The target is the phage tail assembly chaperone of Ligilactobacillus acidipiscis.

Target sequence: MKIKVEQFKKTPFEVKASNKNVTAAYELQLNFAKVSQKMEQEDIDPMDIMQLNLDTTNHVIQFVCDILKLNDKQKDILEDMETQETTELATRISMRLMGMSEAEIASANEDKNGEEESPKK

Starting nanobody, numbered sequentially along the chain: EVQLVESGGGQVETGGSLRLSCQASGSTLRPLLMAWFRQRPGKEREFVATIRSISGKTTYGSSVKGRFTISRDNAKSTVYLQMNSLKPEDTAVYYCYAVFPGFSSWGQGTQVTVSS

The predicted pose of the binder on its target:
């Protein structure tokens, strides 16, 4: 599949939906789900939140590097990206590997900005 | 880039009420939780209240429990802080805080001043 990431280059990355890459995508999403479950606990404190964010950021960076097979210049660009951009990028790549189209991902992101905005059906 | 915009601050007399709002925008990700912190004059930033995104469960700092209520409106991507029975000790800059997978963000703060 082709994944365009203009931060790294003008041409799309060629990404194979291999067992390795698809497994990594599910593992990333499972990690997000585990972090969300941890946040639901009564006794979580600010230090736990900081540790979870550090661990997630490291996972997200490694995932992007591995899936896109970034060269050293592209890794430097990734290191200088804002963490929000990096997490959003990793999320999009993982959804593509799990079989979603760019249009389906865009539609899902619109739904997250509020209550269901569907026409009256 | 996520932006957190606080509003509803101002000056109020002791025993009065204020309602703070914080609207989140600029991310394709949903927050895992949202919270309010405050910084009183000459003090470090301290926890006020938090609300979890899925369960809606709330937690409060001991100094505000029973007086403040955190709530949310998911349709507006907004969290609120209802502040009742305000005291001069509640005078602070109030900050909205949101946690996302792998990052967090702070609002710029809104001033609350409680006069005697």
């Amino acid at each position: 599949m082709k994944i365009k990431v203009e931060q790294f280059k003008k041409t799309p990355f060629e990404v194979k939906a291999s067992n390795k890459n698809v497994t990594a995508a599910y593992e990333l999403q499972l990690n997000f789900a585990k972090v969300s479950q941890k946040m639901e606990q009564e006794d979580i404190d600010p230090m736990d939140i900081m540790q979870l964010n550090l661990d997630t950021t490291n996972h997200v960076i490694q995932f992007v590097c591995d899936i896109l097979k970034l060269n050293d210049k592209q890794k430097d660009i990734l290191e200088d990206m804002e963490t929000q951009e990096t997490t959003e990028l990793a999320t999009r790549i993982s959804m593509r590997l799990m079989g979603m189209s760019e249009a389906e991902i865009a539609s899902a992101n619109e739904d997250k900005n509020g209550e269901e905005e569907s026409p009256k059906k | 880039e996520v932006q957190l915009v606080e509003s509803g601050g101002g000056q109020v007399e002791t025993g009065g009420s204020l309602r703070l709002s914080c609207q989140a925008s600029g991310s394709t990700l949903r927050p895992l939780l949202m919270a309010w912190f405050r910084q009183r004059p000459g003090k470090e930033r301290e926890f006020v209240a938090t609300i979890r995104s899925i369960s809606g469960k709330t937690t409060y700092g001991s100094s505000v429990k029973g007086r403040f209520t955190i709530s949310r409106d998911n349709a507006k991507s907004t969290v609120y802080l209802q502040m009742n029975s305000l005291k001069p000790e509640d005078t602070a800059v109030y900050y909205c805080y949101a946690v996302f997978p792998g990052f967090s963000s702070w609002g710029q703060g809104t001033q609350v001043t409680v006069s005697s």

All structures and binding effects here are model predictions, so experiments might show something different.

Does R30K, at a CDR1 arginine with no lasting hold on the target, leave the target bound more firmly than the starting design does?

No, it is predicted to be bound about as firmly, and the starting design remains the current lead. The binder's Lys30 rests against target Lys112, but the edit conserves charge, and contact between like-charged side chains probably offers little.

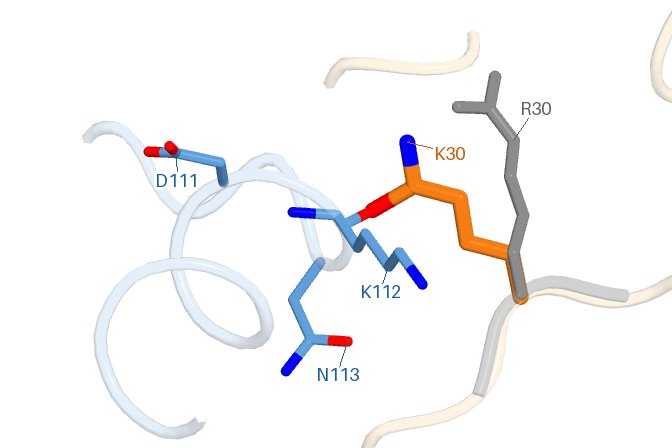
R30K is shown with the old side chain in gray, the new one in orange, and target Asp111, Lys112 and Asn113 in blue. Dashes in these pictures mark polar contacts in a single prediction; only those that persist from model to model count as bonds in the text.

Suppose G102A is made in CDR3, where the glycine's backbone hydrogen-bonds to target Thr57. Would that be an upgrade?

Yes, a large predicted upgrade, and this candidate becomes the current lead. Ala102 keeps the bond and nestles against target Thr56 and Thr87, while some contacts elsewhere rearrange. Its methyl group probably fills a small gap between the threonines, and alanine may also steady the loop by limiting backbone motion.

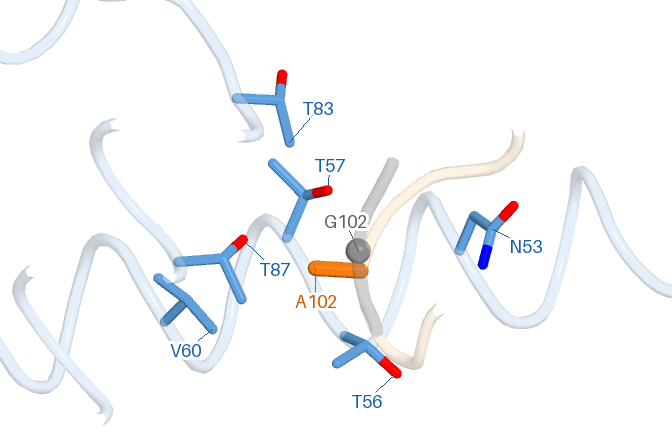
G102A is shown among target Asn53, Thr56, Thr57 and Thr87.

In CDR1, Thr28 bonds through its backbone to target Glu88 and Lys112 and touches Asn109, while the binder's Leu29 lies against target Thr87 and Glu88. Do T28D and L29H build on the current lead or undermine it?

They greatly undermine predicted binding. Both new residues only graze target Asn109 and Lys112, and the binder's Ser27 loses its bond to target Glu88. The more polar loop seems to lose its seat on this helix, though the blame cannot be divided between the edits.

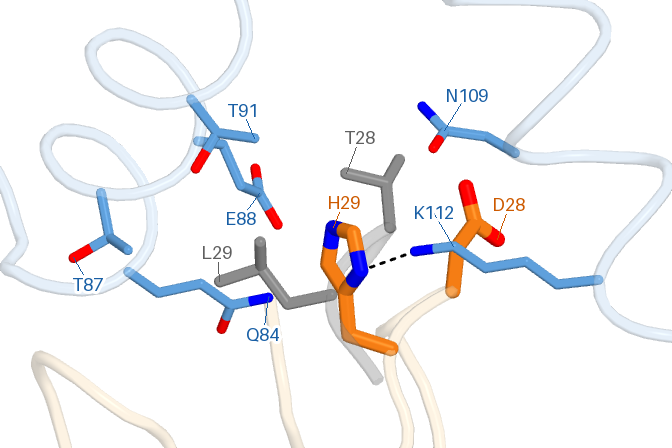
T28D and L29H appear with target Thr87, Glu88, Asn109 and Lys112.

In CDR3, Pro101 touches target Phe32 and makes backbone bonds to Asn53 and Thr56. The binder's Phe103 meets target Thr83 and Gln84, and its Ser104 bonds to target Asn53. Compared with the current lead, does a candidate with P101A, F103L and S104G bind better?

No, predicted binding declines sharply, and the nanobody cannot be placed reliably. Shrinking all three side chains may leave CDR3 too loose, but no single edit can be judged from this.

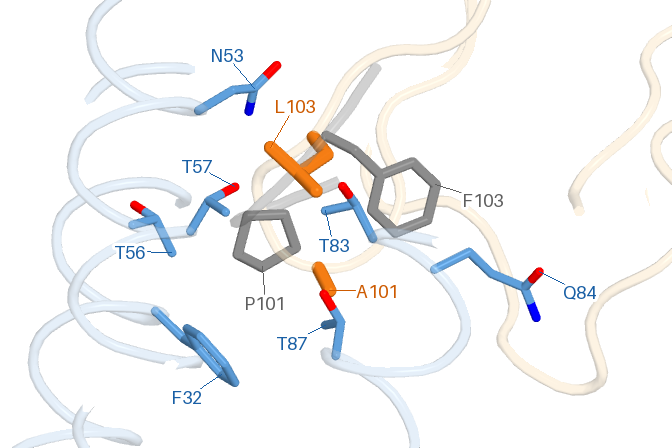
P101A and F103L are laid onto the lead's pose beside target Phe32, Asn53, Thr83 and Gln84.

The binder's Arg30 now touches target Lys112, its Thr59 has no regular partner, and its Ala102 contacts target Thr56, Thr57 and Thr87. Do R30W, T59K and A102G leave the target held more firmly?

No, far less firmly in the prediction, with no dependable binding arrangement. Removing the helpful methyl at position 102 is a plausible contributor, although the other edits may also matter.

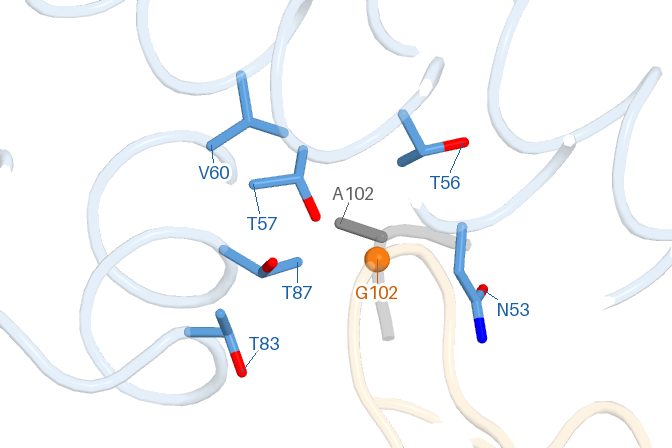
A102G is drawn with target Thr56, Thr57 and Thr87.

Suppose T28I, L33V and S104Y go in together. The binder's Thr28 contacts target Glu88, Asn109 and Lys112, its Leu33 leans on target Met39 and Ile44, and its Ser104 bonds to target Asn53. Would binding get an upgrade?

No, the computed result is a severe downgrade, and the complex has no clear geometry. Valine may fall short of its nonpolar partners, or tyrosine may be too large to replace serine, but there are no trustworthy contacts to settle the cause.

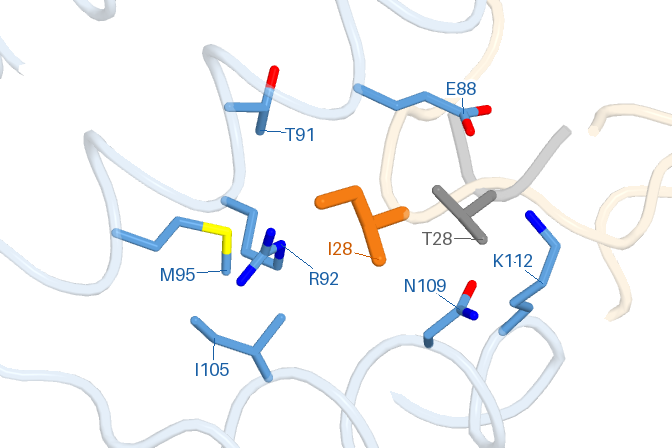
T28I is shown near target Glu88, Thr91, Asn109 and Lys112.

Does L33F, at the CDR1 leucine lying against target Met39 and Ile44, add to or take away from what the current lead does well?

It takes away a great deal of predicted binding, leaving the nanobody's position uncertain. Phenylalanine is also hydrophobic, so shape is the likely problem: a broad, rigid ring may not fit where leucine does.

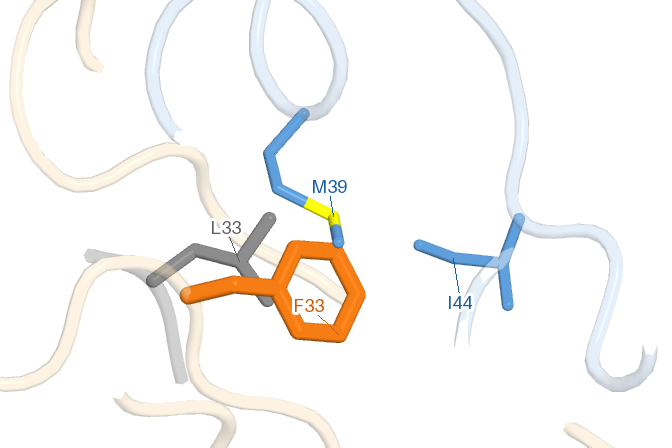
L33F appears beside target Met39 and Ile44.

The binder's Ala102 sits against target Thr56 and Thr87, with a backbone bond to Thr57. Has binding improved in the A102Y version?

No, modelled binding falls steeply, and no convincing complex forms. With alanine far ahead of both glycine and tyrosine, the space between these target helices appears to suit a methyl group and to lack room for a ring.

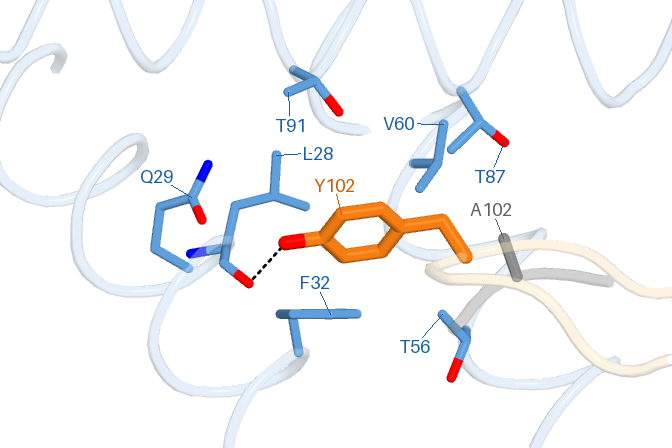
A102Y is drawn among target Leu28, Phe32, Thr56, Val60 and Thr87.

The binder's Ser27 touches target Gln84 and bonds to Glu88, while its Pro101 meets target Phe32 and makes backbone bonds to Asn53 and Thr56. Do S27T and P101I give a firmer hold?

No, the expected hold is about the same, so the current lead stays. Thr27 keeps the bond to target Glu88, and Ile101 keeps proline's contacts while adding target Val35. However, the binder's Leu32 loses target Val35 and its Leu33 loses target Met39, so gains and losses may cancel.

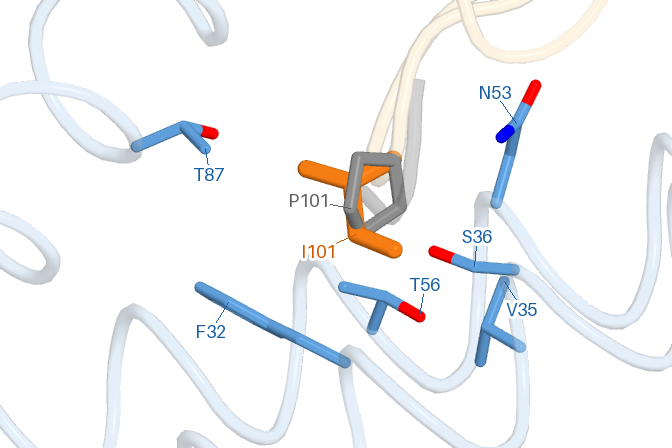
P101I is shown with target Phe32, Val35, Asn53 and Thr56.

Suppose the same S27T and P101I edits come with F103L, replacing the binder's ring that rests on target Thr83 and Gln84. Would that be an upgrade on the current lead?

Yes, it is a predicted upgrade, and all three edits are carried forward. Thr27 contacts target Gln84 and Glu88, Ile101 reaches target Phe32, Val35 and Thr87, and Leu103 makes a backbone bond to target Asn53. Only F103L separates this candidate from the previous one, so it makes the difference in this setting, perhaps by letting CDR3 settle more comfortably.

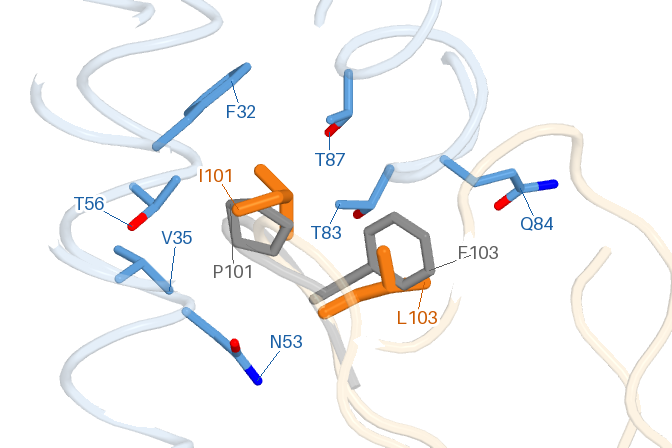
P101I and F103L appear with target Phe32, Val35, Asn53, Gln84 and Thr87.

In CDR2, Ile54 touches target Glu40 and bonds to it through the backbone, while CDR3's Ile101 meets target Phe32, Val35 and Thr87. Do I54L and I101P strengthen the current lead or weaken it?

They weaken its predicted binding. Leu54 preserves the contacts with target Glu40, but Pro101 reaches only target Phe32. Reduced nonpolar contact at position 101 is a reasonable explanation, though the edit is not tested alone.

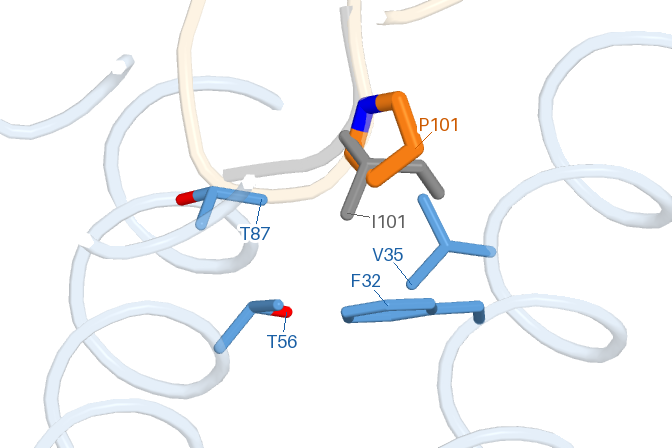
I101P is drawn beside target Phe32, Val35 and Thr87.

The binder's Arg52 bonds to the backbone of target Met39, Glu40 and Glu42, and its Ser104 bonds to target Asn53. Compared with the current lead, does the version with R52K and S104D bind better?

Yes, computed binding improves, making this the current lead. Lys52 still bonds to the backbone of target Met39 and Glu42, and Asp104 keeps the bond to target Asn53 while also touching Ile49. Lysine preserves a positive charge beside an acidic stretch, and aspartate may fill its site better than serine, but the credit belongs to the pair.

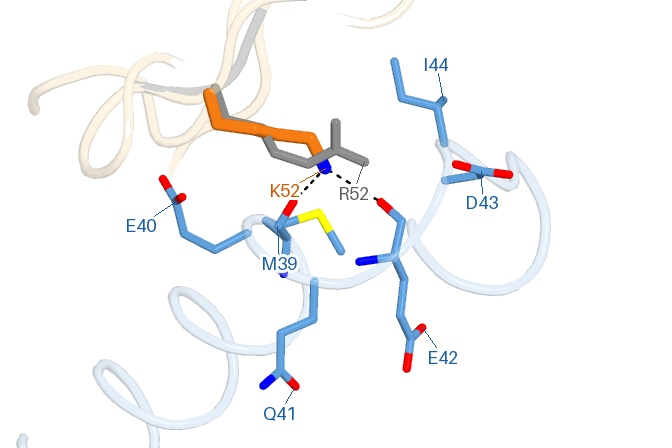
R52K is shown along target Met39, Glu40, Glu42 and Asp43.

The binder's Leu32 touches target Ser36 and Met39, its Lys52 bonds to target Met39 and Glu42, and its Ile54 contacts target Glu40. Do L32F, K52R and I54S leave the target bound more firmly?

No, much less firmly, according to the prediction. The binder's new Phe32 adds target Val35, and Arg52 and Ser54 keep their predecessors' partners. Elsewhere, the binder's Ser53 loses its bond to target Glu40 and its Ile101 leaves target Thr87. The ring may displace its neighbours, but these modest changes do not readily explain so large a drop.

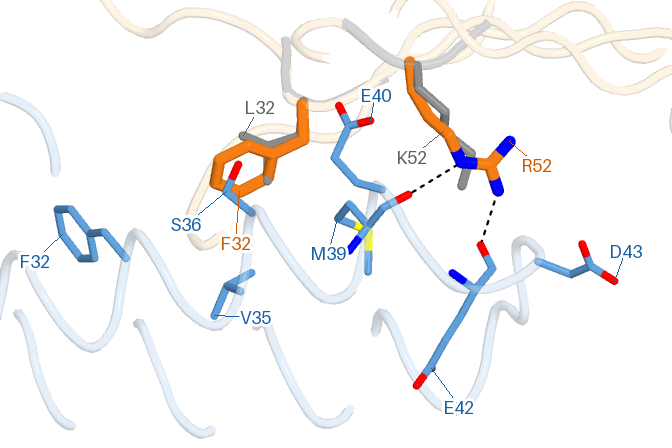
K52R and L32F appear with target Val35, Ser36, Met39, Glu40 and Glu42.

Suppose L32F is paired with V99A instead. The binder's Leu32 and Val99 both rest on target Met39, and the leucine also meets target Ser36. Would this be an upgrade?

No, it is a large predicted downgrade, with no well-defined placement on the target. Enlarging one side chain and trimming the other may spoil the fit around the methionine. Both candidates containing L32F fare badly, although neither isolates it.

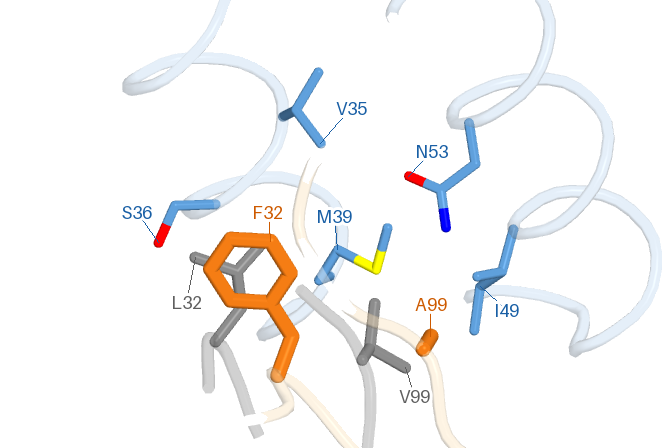
L32F and V99A are drawn near target Val35, Ser36, Met39 and Ile49.

The binder's Ser55 bonds to target Glu40, its Ala102 sits against target Thr56 and Thr87, and its Asp104 contacts target Ile49 and Asn53. Do S55A, A102V and D104N undermine the current lead or build on it?

They strongly undermine modelled binding, and the nanobody shifts. Ala55 retains only the backbone bond to target Glu40, Val102 adds target Thr83, and Asn104 keeps target Asn53 but loses Ile49. Valine may overfill the alanine site, and the missing serine hydroxyl could add to the cost.

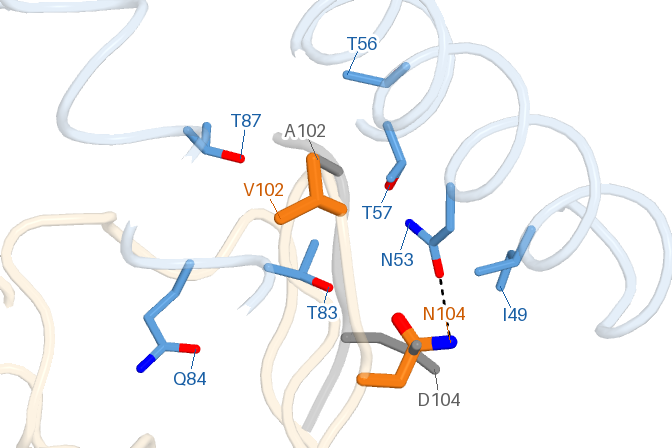
A102V and D104N are shown with target Ile49, Asn53, Thr56, Thr83 and Thr87.

In CDR1, Leu29 lies across target Gln84, Thr87 and Glu88. Does the L29S version improve on the current lead?

No, predicted binding declines. Ser29 finds no consistent partner, and the binder's Thr27 trades its bond to target Glu88 for one to Gln84. Even polar target residues offer carbon surfaces, which leucine can cover and serine is probably too short to reach.

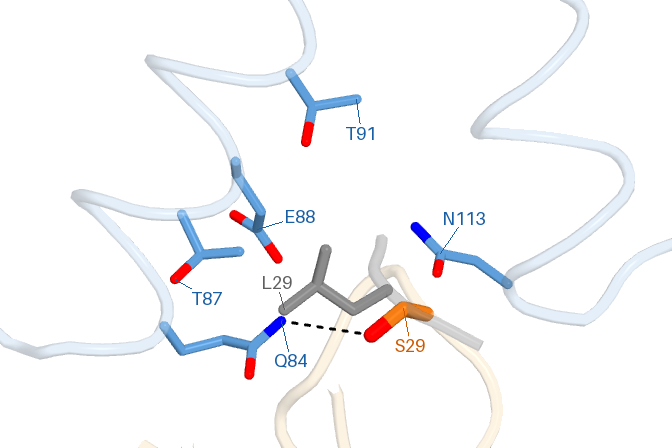
L29S appears beside target Gln84, Thr87 and Glu88.

The binder's Val99 touches target Met39, and its Ile101 meets target Phe32, Val35 and Thr87. Is the target held more firmly after V99S and I101K?

No, it is expected to be held far less firmly, and no reliable orientation emerges. A hydroxyl and a charged amine would probably give up water in these largely nonpolar surroundings without finding good replacement partners.

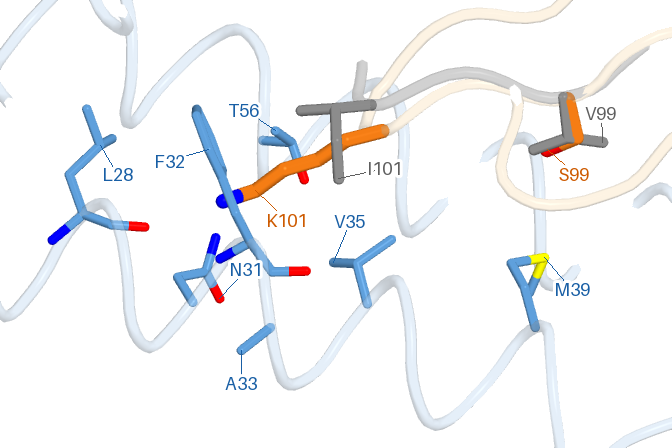
I101K and V99S are laid onto the lead's pose near target Phe32, Val35 and Met39.

Suppose I101V shortens that same CDR3 isoleucine against target Phe32, Val35 and Thr87. Would that be an upgrade?

No, the prediction is more of a wash, and isoleucine stays. Val101 keeps target Phe32 and Val35 but loses Thr87, while the binder's Leu32 regains target Val35. A smaller branched hydrophobic residue seems sufficient for this patch.

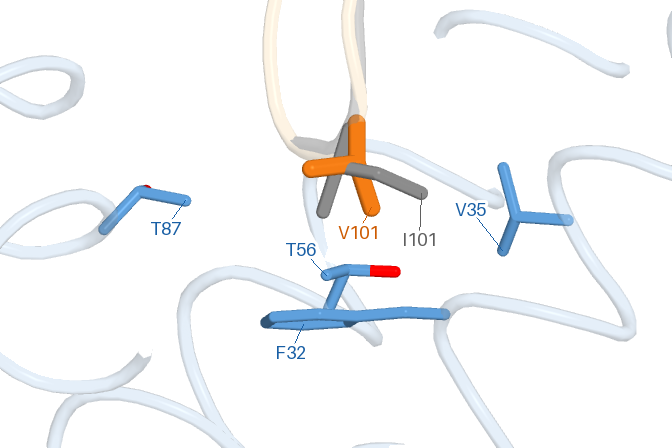
I101V is drawn with target Phe32, Val35, Thr56 and Thr87.

The binder's Leu32 rests on target Ser36 and Met39, and its Leu103 touches target Gln84 and makes a backbone bond to Asn53. Do L32V and L103F add to or detract from the current lead?

They detract heavily from predicted binding, and the arrangement of the complex becomes uncertain. Valine may be too short at position 32, and L103F reverses an earlier helpful edit, but their effects cannot be separated.

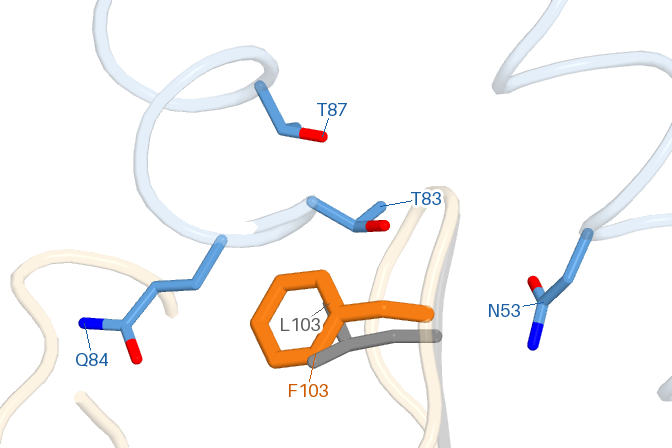
L103F is shown near target Asn53, Thr83, Gln84 and Thr87.

The best design overall carries S27T, R52K, P101I, G102A, F103L and S104D. It is predicted to bind far better than the starting nanobody, with a confidently modelled interface.

Final sequence: EVQLVESGGGQVETGGSLRLSCQASGTTLRPLLMAWFRQRPGKEREFVATIKSISGKTTYGSSVKGRFTISRDNAKSTVYLQMNSLKPEDTAVYYCYAVFIALDSWGQGTQVTVSS

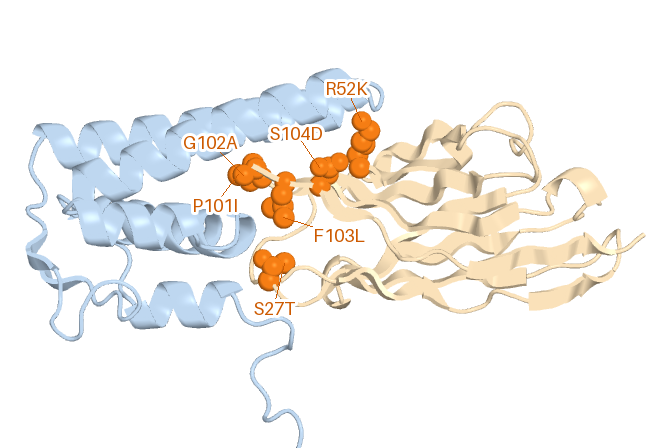
The whole final complex shows the target in pale blue, the binder in pale orange, and side chains that differ from the start as orange spheres.

The predictions favor a closely fitted CDR3 against the target's helices. The clearest preference is alanine at binder position 102, against target Thr56 and Thr87. Position 101 suits isoleucine or valine on target Phe32 and Val35, and leucine beats phenylalanine at 103 when Thr27 and Ile101 are present. Position 104 appears to suit a short polar residue that bonds to target Asn53, with aspartate favored in combination with binder Lys52.

In CDR1, the favored designs keep leucines at 29, against target Gln84, Thr87 and Glu88, and at 32 and 33, which join binder Val99 around target Met39. They also keep a hydroxyl at 27 for target Glu88. In CDR2, they offer a positive side chain at 52 to the target backbone, while binder residues 53 to 55 hydrogen-bond to target Glu40.

Single edits argue against glycine or tyrosine at binder position 102, phenylalanine at 33 and serine at 29. With less certainty, combined edits argue against resizing Leu32 or putting polar residues at 99 and 101. Across this interface, the predictions favor small and medium aliphatic side chains that fit closely, with the surrounding hydrogen bonds preserved.